# Interface mutations in an antibody Fv designed against CutA1

The target was the CutA1 divalent ion tolerance protein from Comamonadaceae.

Target sequence: MPAGADTPNLCVVTTTVGSAQDARRLAQAAVHARLAACVQVETITSHFRWEGAVQEEAEWRLTCKTAPRAAEALLALLDEQHPYALPEMVVQRLQASPAYGQWVDGEVAP

Starting Fv, numbered sequentially along each chain: VH: EVQLQQSGAELVKPGASVKLSCTSSGFTSTNSVMQWVKQRPEEGLEWIGRINIANRVTKYDPKFQGKATITVDTSSNTAYLQLNSLTSEDTALYYCTRLLDIHTMKLDYWGQGTLVTVSA VL: DIQMTQSPASLSASVGETVTITCRASGNIGSSLSWFQQKQGKSPQLLVYSVSRLADGVPSRFSGSGSGTQYSLKINSLQPEDFGTYYCQHGTSSTGTFGGGTKLEIK

Structure prediction before any mutation:
């Protein structure tokens, strides 16, 4: 069995921000730096407790597609520029289709 | 109700170190960040750094790297600022703040400030 | 690193006037901009965060605006309690750079 058959060839980093402006800024920063091959932005509604009450707030979710070797650097960029002091930073290590994984690897800086 | 109580004024000699404390009351969540801010007499605010209470990760302004160390004791709800190798430029009022800043919501609390005077 | 330049450094105005304080960032900071008020002898208090969101309990005569590198705090119909020093701050998860401050004095 090839050692890479079950080895993740994709990392997905997920974070959220409170405005379309910030979502665009972070997405462009990540792609421009070649730390993400693609960043997808979605409008979402977040439900959470805040000071004893449940809140409902609009947010923008960024789903960043990158190579496993760049995930740490991508997290650092997002953390440095994130508008929240306590940002959501979720990392998933995944297997993508081989063609997509190769495209992602080729677009991310060496 | 959340309150931040800072330790009392300090008079210290050049070259010494000092450790300031900031105790939160009325606060039970670990989902916050403690920060320290410097204000020299008749001057503006300077951000020193922060510590995430839950995971103890610290971030510092480059100007304070090596000068300041921020720690927290969660059992006593107390954050600390240690300042090393004190000089007259370290004479200032030092504020602690507690910041909740997540999911578009922001709320901060400020302590009363601790005056540190560095004199020969 | 982002630098914040705040203007004017000081401003005199009368009760009832409208004033605007500006803050310029050395690079694009998006919505990572807050405004604080510090009254003489008191700790700073958050007024506005995320450019234009009012902190809890802040009167609607305060408003923030801006994008990119240019930001403003506007105070309509000044009240006696509005005099003090105002600071902008660029804050991220890793930084918290303040502007130099604007002292607002009663005329």
């Amino acid at each position: 069995m090839p050692a890479g058959a079950d080895t993740p060839n994709l990392c997905v980093v997920t974070t959220t921000v409170g405005s379309a402006q910030d979502a665009r800024r972070l997405a462009q920063a990540a792609v421009h730096a070649r730390l993400a091959a693609c960043v997808q932005v979605e409008t979402i509604t977040s439900h959470f407790r805040w000071e004893g009450a449940v809140q409902e707030e609009a947010e923008w979710r960024l789903t960043c597609k990158t190579a496993p070797r760049a995930a740490e650097a991508l997290l650092a960029l997002l953390d440095e520029q994130h508008p929240y002091a306590l940002p959501e930073m979720v990392v998933q290590r995944l297997q993508a289709s081989p063609a997509y994984g190769q495209w992602v690897d080729g677009e991310v800086a060496p | 109700e959340v309150q931040l109580q800072q330790s009392g004024a300090e008079l210290v000699k050049p070259g010494a170190s000092v450790k300031l404390s900031c105790t939160s009351s009325g606060f039970t969540s670990t989902n916050s960040v403690m920060q320290w801010v410097k204000q020299r007499p008749e001057e503006g605010l300077e951000w020193i750094g922060r510590i995430n209470i839950a995971n103890r990760v610290t971030k510092y302004d480059p100007k304070f790297q090596g000068k300041a160390t921020i720690t927290v004791d969660t059992s006593s709800n107390t954050a600390y600022l240690q300042l090393n190798s004190l000089t007259s430029e370290d004479t200032a009022l030092y504020y602690c703040t507690r910041l909740l800043d997540i999911h578009t919501m922001k709320l901060d609390y400020w302590g009363q400030g601790t005056l540190v005077t560095v004199s020969a | 690193d982002i630098q914040m330049t705040q203007s004017p450094a000081s401003l005199s105005a009368s009760v009832g006037e409208t004033v605007t304080i500006t803050c310029r960032a050395s690079g694009n900071i998006g919505s990572s901009l807050s405004w604080f008020q510090q009254k003489q002898g008191k700790s700073p208090q958050l007024l506005v965060y995320s450019v234009s969101r009012l902190a809890d309990g802040v009167p609607s005569r305060f408003s923030g605006s801006g994008s990119g590198t240019q930001y403003s705090l506007k105070i309509n119909s000044l009240q006696p309690e509005d005099f003090g020093t105002y600071y902008c701050q660029h804050g991220t998860s890793s930084t918290g750079t303040f502007g130099g401050g604007t002292k607002l004095e009663i005329k």

All structures and binding effects described here were predicted by computation, and none was measured.

## CDR-L1 and the polar contacts of CDR-H3

The first trial, L:Ser32→Lys in CDR-L1, scored below the starting design, which remained the template, or running best. (H: and L: mark the heavy and light chains; unprefixed residues belong to the target.) The serine had only grazed Asp22, Arg25 and Pro83, and with lysine the complex could not be modelled reliably. A long cationic side chain may have been crowded here or repelled by Arg25.

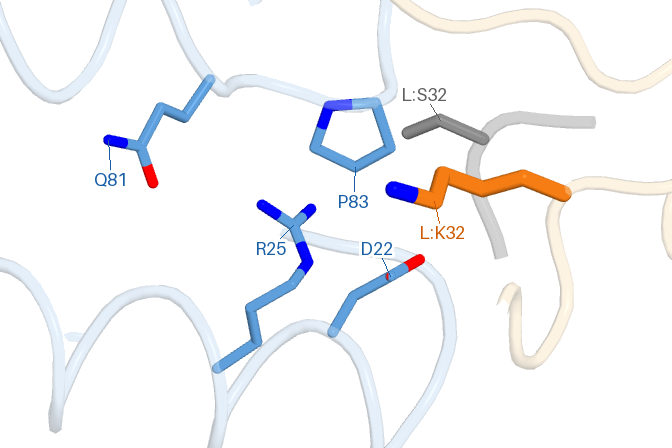
L:Ser32→Lys beside Asp22, Arg25, Gln81 and Pro83, with the old side chain in gray, the new one in orange and target residues in blue. In every panel, a dashed line is a polar contact in that particular model; the description keeps to bonds found in a majority of the models.

Trial 2 made the adjacent mutation L:Ser31→Leu, and predicted affinity was lower. The serine had hydrogen bonded to Asp22, on a target helix, through both its backbone and its hydroxyl. The variant had no dependable binding mode, plausibly because leucine offered the carboxylate a nonpolar side chain in place of a donor.

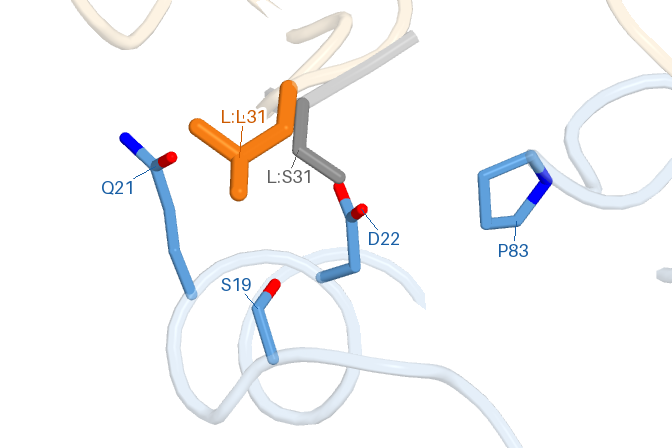
L:Ser31→Leu with Ser19, Gln21, Asp22 and Pro83.

In trial 3, H:Asp101→Leu in CDR-H3 and L:Arg53→Leu in CDR-L2 together scored far below the template. H:Asp101 had lain against Tyr84 and Ala85 and hydrogen bonded to the backbone of Ala85 and Leu86, while L:Arg53 had formed a salt bridge with Glu57. Leucine could replace neither side chain's polar interactions, but no reliable complex emerged and the two losses could not be separated.

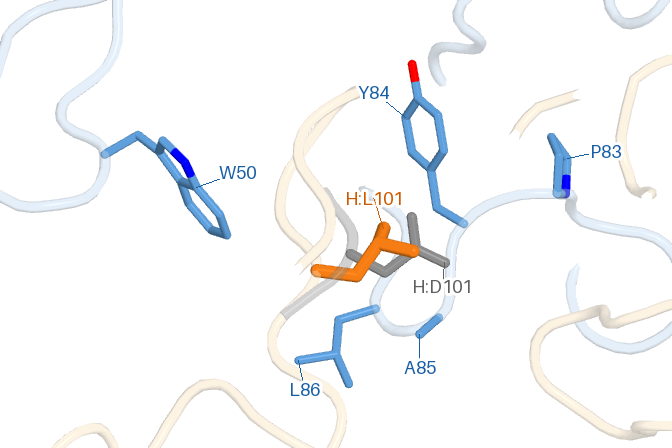
H:Asp101→Leu with Trp50 and the segment from Pro83 to Leu86.

Trial 4 introduced H:Thr104→Asn in CDR-H3, and computed binding went up. Threonine had hydrogen bonded to Glu57 and rested against Glu59. Asparagine gave up those contacts, kept the backbone hydrogen bond to Tyr84, and packed against Gly18 and Tyr84. Its longer, planar amide may have fitted that surface better than a β-branched side chain. This variant became the template.

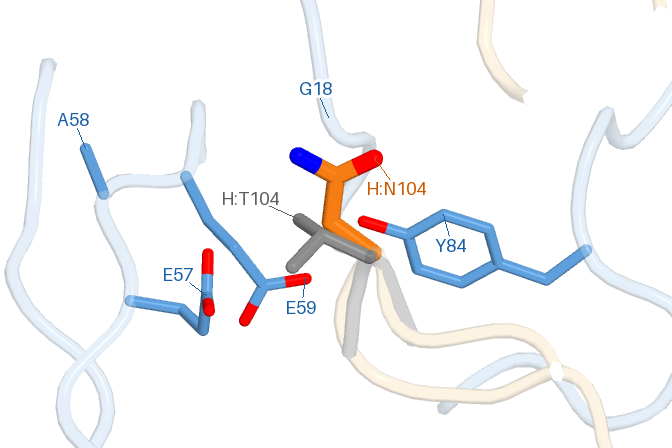
H:Thr104→Asn among Gly18, Glu57, Ala58, Glu59 and Tyr84.

With L:Ser32→Gly in trial 5, predicted affinity was essentially unchanged, and the template was kept. Glycine retained only a glancing contact with Pro83, and the neighbouring L:Ser31 lost a hydrogen bond to Ser19. The L:Ser32 side chain therefore appeared to contribute little.

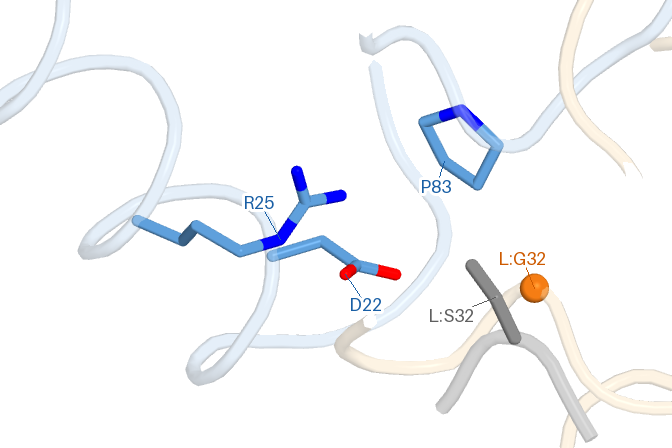
L:Ser32→Gly near Asp22, Arg25 and Pro83.

## The aromatic patch and the CDR-L1 edge

Trial 6 paired H:Ile102→Phe with L:Ser31→Thr and was computed to be favorable. In CDR-H3, isoleucine had contacted Trp50 and Leu86; phenylalanine kept both and also reached Phe48, as might be expected of a larger ring on an aromatic surface. In CDR-L1, threonine preserved the hydrogen bonds to Asp22 and added packing against it. L:Ser93 also gained contact with Asp79. Either mutation could have supplied the gain, and both were carried forward.

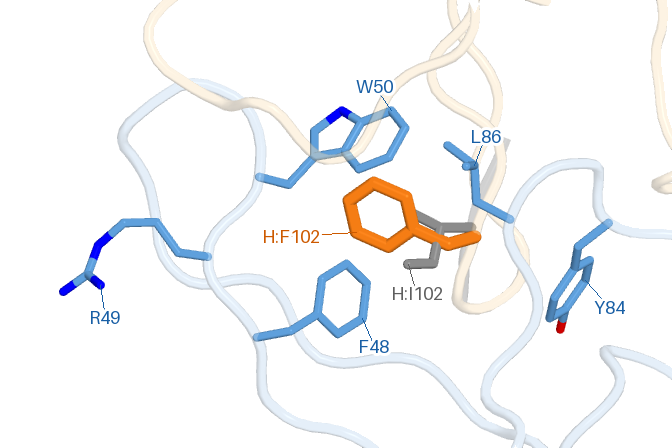
H:Ile102→Phe with Phe48, Arg49, Trp50, Tyr84 and Leu86.

Trial 7 combined H:Val33→Ala, H:Met105→Lys, H:Leu107→Val and L:Ser32→Gly, and scored above the template. H:Lys105 lay against Phe48, Trp50 and Glu57 as methionine had, though without the contact to Gln55. Lysine may suit this site because its methylene groups can cover aromatic rings while its charge sits near a glutamate.

The other mutations trimmed contacts. H:Ala33 in CDR-H1 now only brushed Leu86, H:Val107 kept Trp50 but lost Glu51, and L:Gly32 loosened the packing against Pro83. H:Asp101 also lost its backbone-to-backbone hydrogen bond with Ala85. These contacts did not clearly explain the gain, and no single mutation could be credited. All four entered the template.

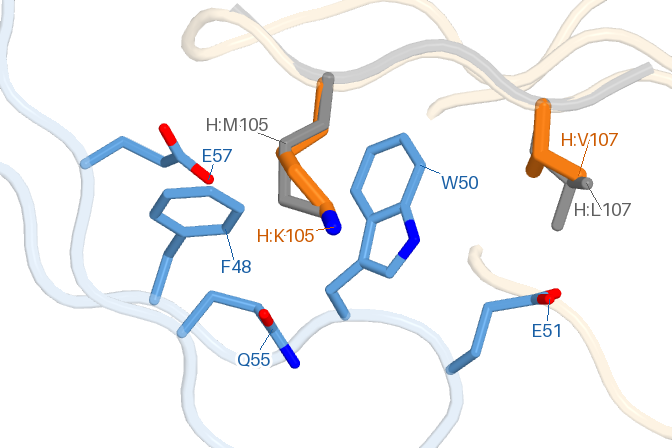
H:Met105→Lys and H:Leu107→Val with Phe48, Trp50, Glu51, Gln55 and Glu57.

In trial 8, L:Gly32→Leu sent computed binding sharply down. Glycine had made only marginal contact with Pro83, and the leucine variant could not be placed on the target with confidence. Since lysine had also been unfavorable, whereas serine and glycine were interchangeable, the position probably had little room for a large side chain.

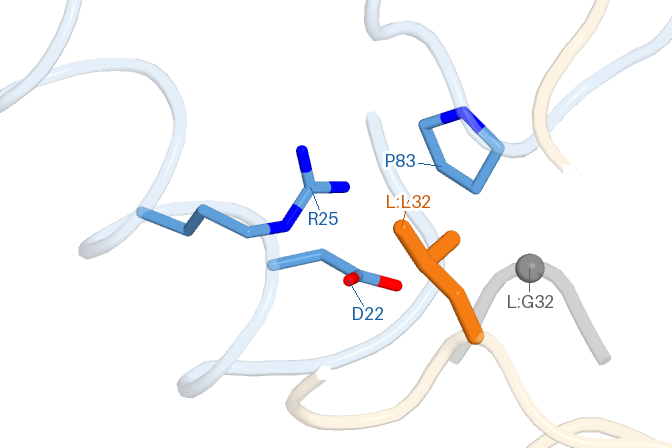
L:Gly32→Leu beside Asp22, Arg25 and Pro83.

## Heavy-chain contacts with acidic residues

Trial 9 tested H:Lys59→Asn in CDR-H2, and predicted affinity was much lower. Lysine had formed a salt bridge with Asp79, whereas the shorter, neutral asparagine made no persistent target contact. In CDR-L3, L:Thr92 lost its hydrogen bond to the Glu80 backbone and L:Ser93 its packing against Asp79. A new salt bridge between H:Lys105 and Glu57 did not compensate, suggesting that the charge pair at Asp79 helped to anchor this side of the interface.

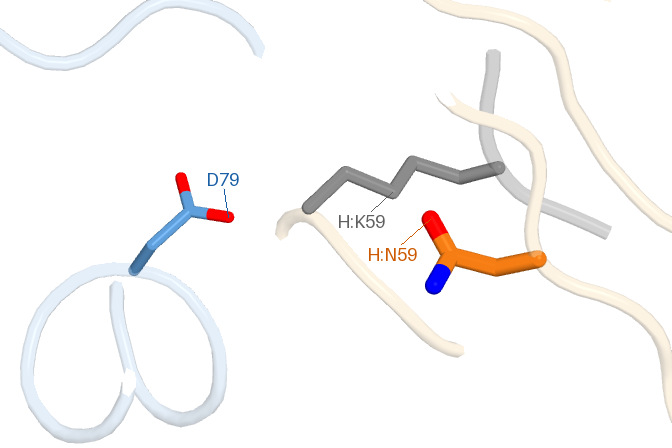
H:Lys59→Asn and Asp79.

H:His103→Leu, in trial 10, was computed to be strongly unfavorable. This CDR-H3 histidine had packed against Phe48 and Glu59 and hydrogen bonded to the latter; leucine kept only Phe48. Elsewhere, L:Thr92 lost contact with His82, while H:Asn31 gained a hydrogen bond to Glu88, H:Asn104 one to the Ala58 backbone, and H:Lys105 a salt bridge with Glu57. That these gains fell short suggested a site needing both ring packing and a polar partner for Glu59.

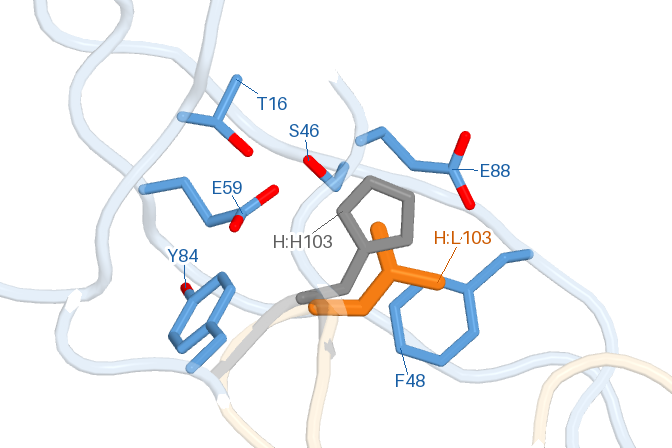
H:His103→Leu with Thr16, Ser46, Phe48, Glu59, Tyr84 and Glu88.

Trial 11 coupled the reversion H:Lys105→Met with L:Ile29→Trp in CDR-L1 and scored far below the template. The lysine had contacted Phe48, Trp50 and Glu57, while the isoleucine had scarcely reached Arg25. No trustworthy complex was obtained. Because earlier templates had accommodated methionine, the bulky tryptophan was the likelier cause, perhaps by distorting its loop, although it was not tested alone.

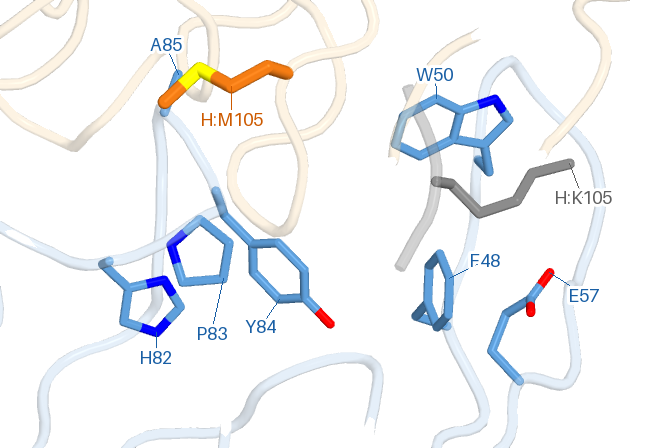
H:Lys105→Met, superposed on the template's pose, with target residues including Phe48, Trp50 and Glu57.

In trial 12, H:His103→Leu was joined by L:Gly91→Val in CDR-L3, and computed binding fell steeply. The histidine's hydrogen bond to Glu59 was again removed, and a branched side chain replaced a glycine that had skirted His82 and Pro83. Unlike the single leucine mutant, this variant had no well-defined binding mode, which hinted at an additional penalty from the valine.

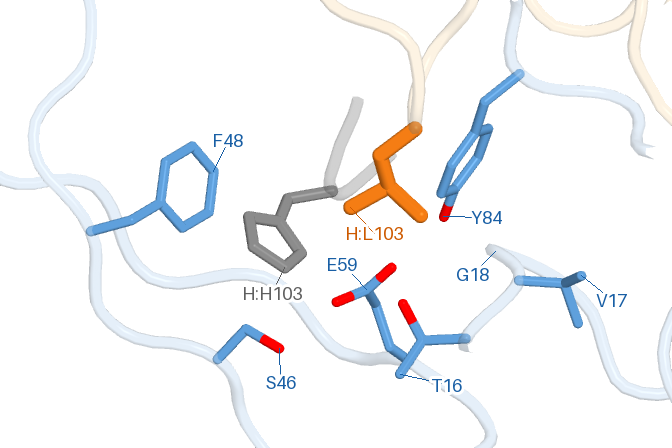
H:His103→Leu, overlaid on the template's pose, with target residues including Phe48, Glu59 and Tyr84.

## CDR-L3 and the segment from Asp79 to Pro87

Trial 13 made H:Arg50→Asp, H:Asp101→Gly, L:Gly91→Arg and L:Ser93→Ile together, and predicted affinity was far lower. H:Arg50 in CDR-H2 had been in only slight contact with Ala85, as had L:Gly91 with His82 and Pro83. By contrast, H:Asp101 had hydrogen bonded to the backbone of Ala85 and Leu86, and L:Ser93 to Asp79, His82 and Tyr84. With charge, size and hydrogen bonding all altered and no credible complex to inspect, the loss could not be assigned.

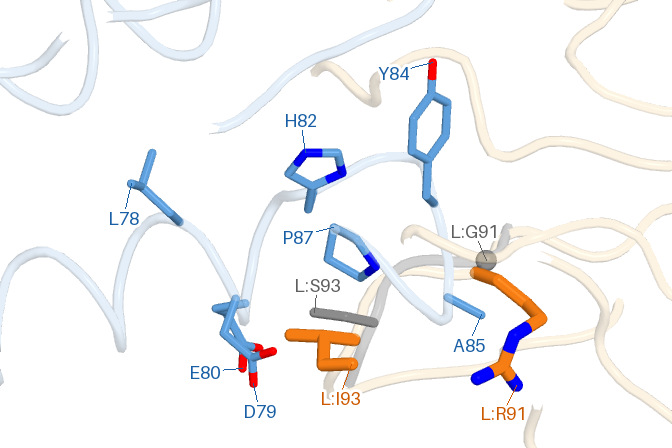
L:Ser93→Ile and L:Gly91→Arg, laid onto the template's pose, with target residues including Asp79, His82, Tyr84 and Pro87.

Trial 14, H:Asn52→Trp in CDR-H2 with L:Ser93→Ile, also scored far below the template. Tryptophan turned a faint contact with Leu86 into packing. Isoleucine still lay against Asp79 and Pro87 but lost Ala85 and all of the serine's hydrogen bonds, including the main-chain bonds to His82 and Tyr84. L:Thr92 lost its bond to the Glu80 backbone as well. Disruption of this polar network was a plausible cause, though a penalty from tryptophan could not be excluded.

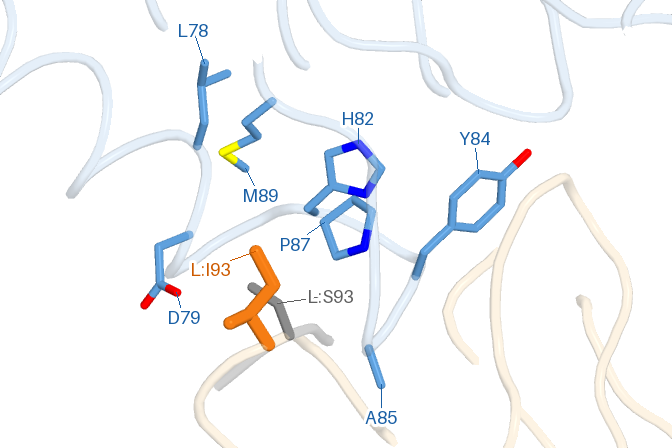
L:Ser93→Ile with target residues including Asp79, His82, Tyr84, Ala85 and Pro87.

With L:Gly96→Ala in trial 15, predicted affinity was higher, and the variant became the template. Neither residue made a lasting target contact, but the rest of CDR-L3 adjusted. L:Ser93 and L:Ser94 gained backbone-to-backbone hydrogen bonds with Asp79, and L:Ser94 packed against it. L:Ser93 gave up its side-chain bond to the Asp79 backbone and its contact with Ala85, and L:Thr92 lost contact with His82. The effect was presumably indirect, with alanine restricting a loop that glycine had left flexible.

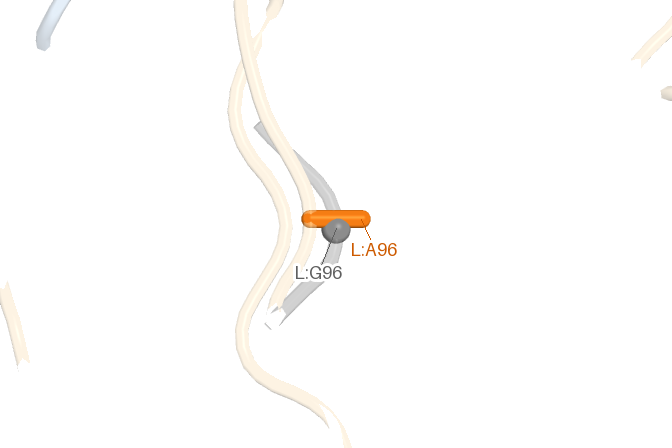
L:Gly96→Ala, with no target residue close enough to be drawn.

## The tip of CDR-H3

Trial 16 applied H:His103→Leu to the new template, and computed binding went far down. Histidine had contacted Phe48, Glu59 and Glu88 and hydrogen bonded to Glu59; leucine again kept only Phe48. The adjacent H:Phe102 lost its own contact with Phe48. Around Asp79, L:Ser94 traded packing for hydrogen bonds and L:Ser93 lost a backbone bond. The preference for histidine thus persisted after the change in CDR-L3.

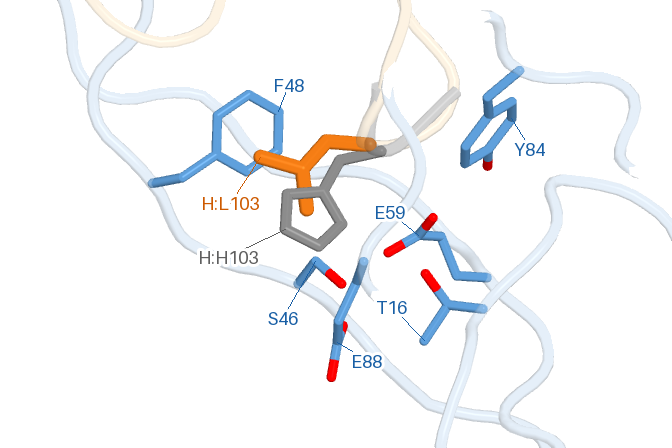
H:His103→Leu among Thr16, Ser46, Phe48, Glu59, Tyr84 and Glu88.

In trial 17, H:His103→Glu was computed to be highly unfavorable. The binding mode became uncertain, so no new contacts could be assigned. A carboxylate in the histidine's place would have faced Glu59 and Glu88, probably exchanging a hydrogen bond for charge repulsion. Polarity alone seemed insufficient at this position.

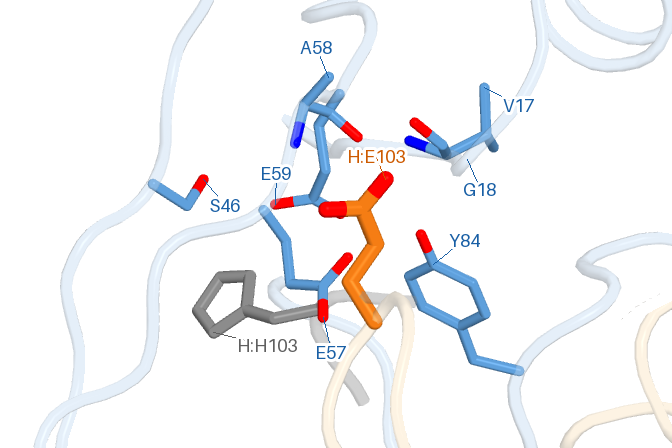
H:His103→Glu, superposed on the template's pose, with target residues including Ser46, Glu57, Glu59 and Tyr84.

Trial 18 combined H:Phe102→Arg with L:Gly32→Asn and scored far below the template. Arginine stayed against Leu86 and hydrogen bonded to its backbone but lost Phe48 and Trp50. Asparagine packed more closely against Pro83 than glycine had, while L:Thr31 lost its backbone bond to Asp22 and H:Lys105 its contacts with Gln55 and Glu57. Both the loss of aromatic packing and crowding in CDR-L1 may have contributed.

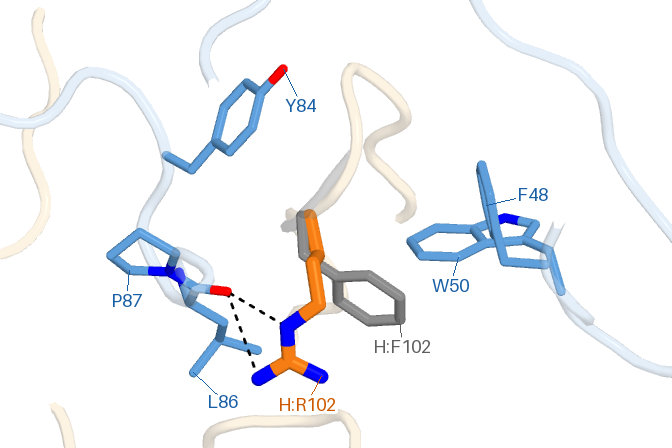
H:Phe102→Arg with Phe48, Trp50, Tyr84, Leu86 and Pro87.

## The interface as a whole

The best design was the template from trial 15, which scored far above the starting Fv and had a confidently predicted interface. It carried H:Val33→Ala, H:Ile102→Phe, H:Thr104→Asn, H:Met105→Lys, H:Leu107→Val, L:Ser31→Thr, L:Ser32→Gly and L:Gly96→Ala.

Final sequence: VH: EVQLQQSGAELVKPGASVKLSCTSSGFTSTNSAMQWVKQRPEEGLEWIGRINIANRVTKYDPKFQGKATITVDTSSNTAYLQLNSLTSEDTALYYCTRLLDFHNKKVDYWGQGTLVTVSA VL: DIQMTQSPASLSASVGETVTITCRASGNIGTGLSWFQQKQGKSPQLLVYSVSRLADGVPSRFSGSGSGTQYSLKINSLQPEDFGTYYCQHGTSSTATFGGGTKLEIK

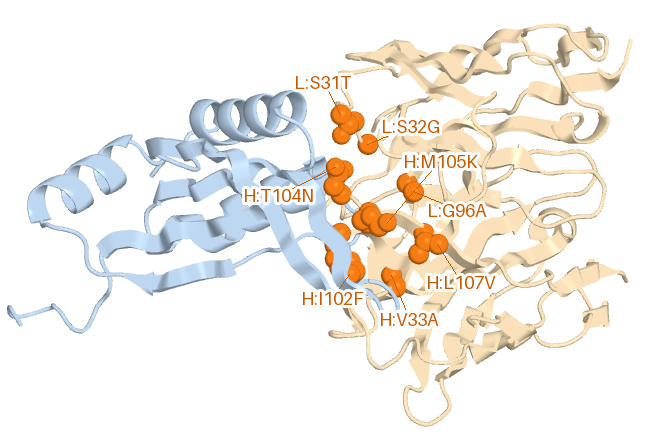
The final complex, with the target in pale blue, the binder in pale orange and side chains that differ from the start as orange spheres.

The predictions favored a CDR-H3 that covered Phe48, Trp50 and Leu86 with nonpolar surface while offering polar partners to the surrounding residues. H:His103, beside Phe48 and Glu59, was strongly preferred to leucine or glutamate, and H:Asn104 was preferred to threonine. The aromatic H:Phe102, the long cationic H:Lys105 and the compact H:Val107 fitted this pattern, although each was adopted only in combination.

Around this core, the predictions favored a positive charge at H:Lys59 opposite Asp79, a small hydroxyl residue at L:31 facing Asp22, glycine or serine at L:32, and alanine over glycine at L:96. The hydrogen bonds of L:Ser93 and H:Asp101 to the target backbone and the salt bridge from L:Arg53 to Glu57 also appeared worth keeping, on the weaker evidence of combined mutations.

The changes to avoid, by these predictions, were large side chains at L:32, and possibly at L:29 and L:91, an acidic residue at H:103, and removal of the polar partners of Asp22, Glu59 and Asp79.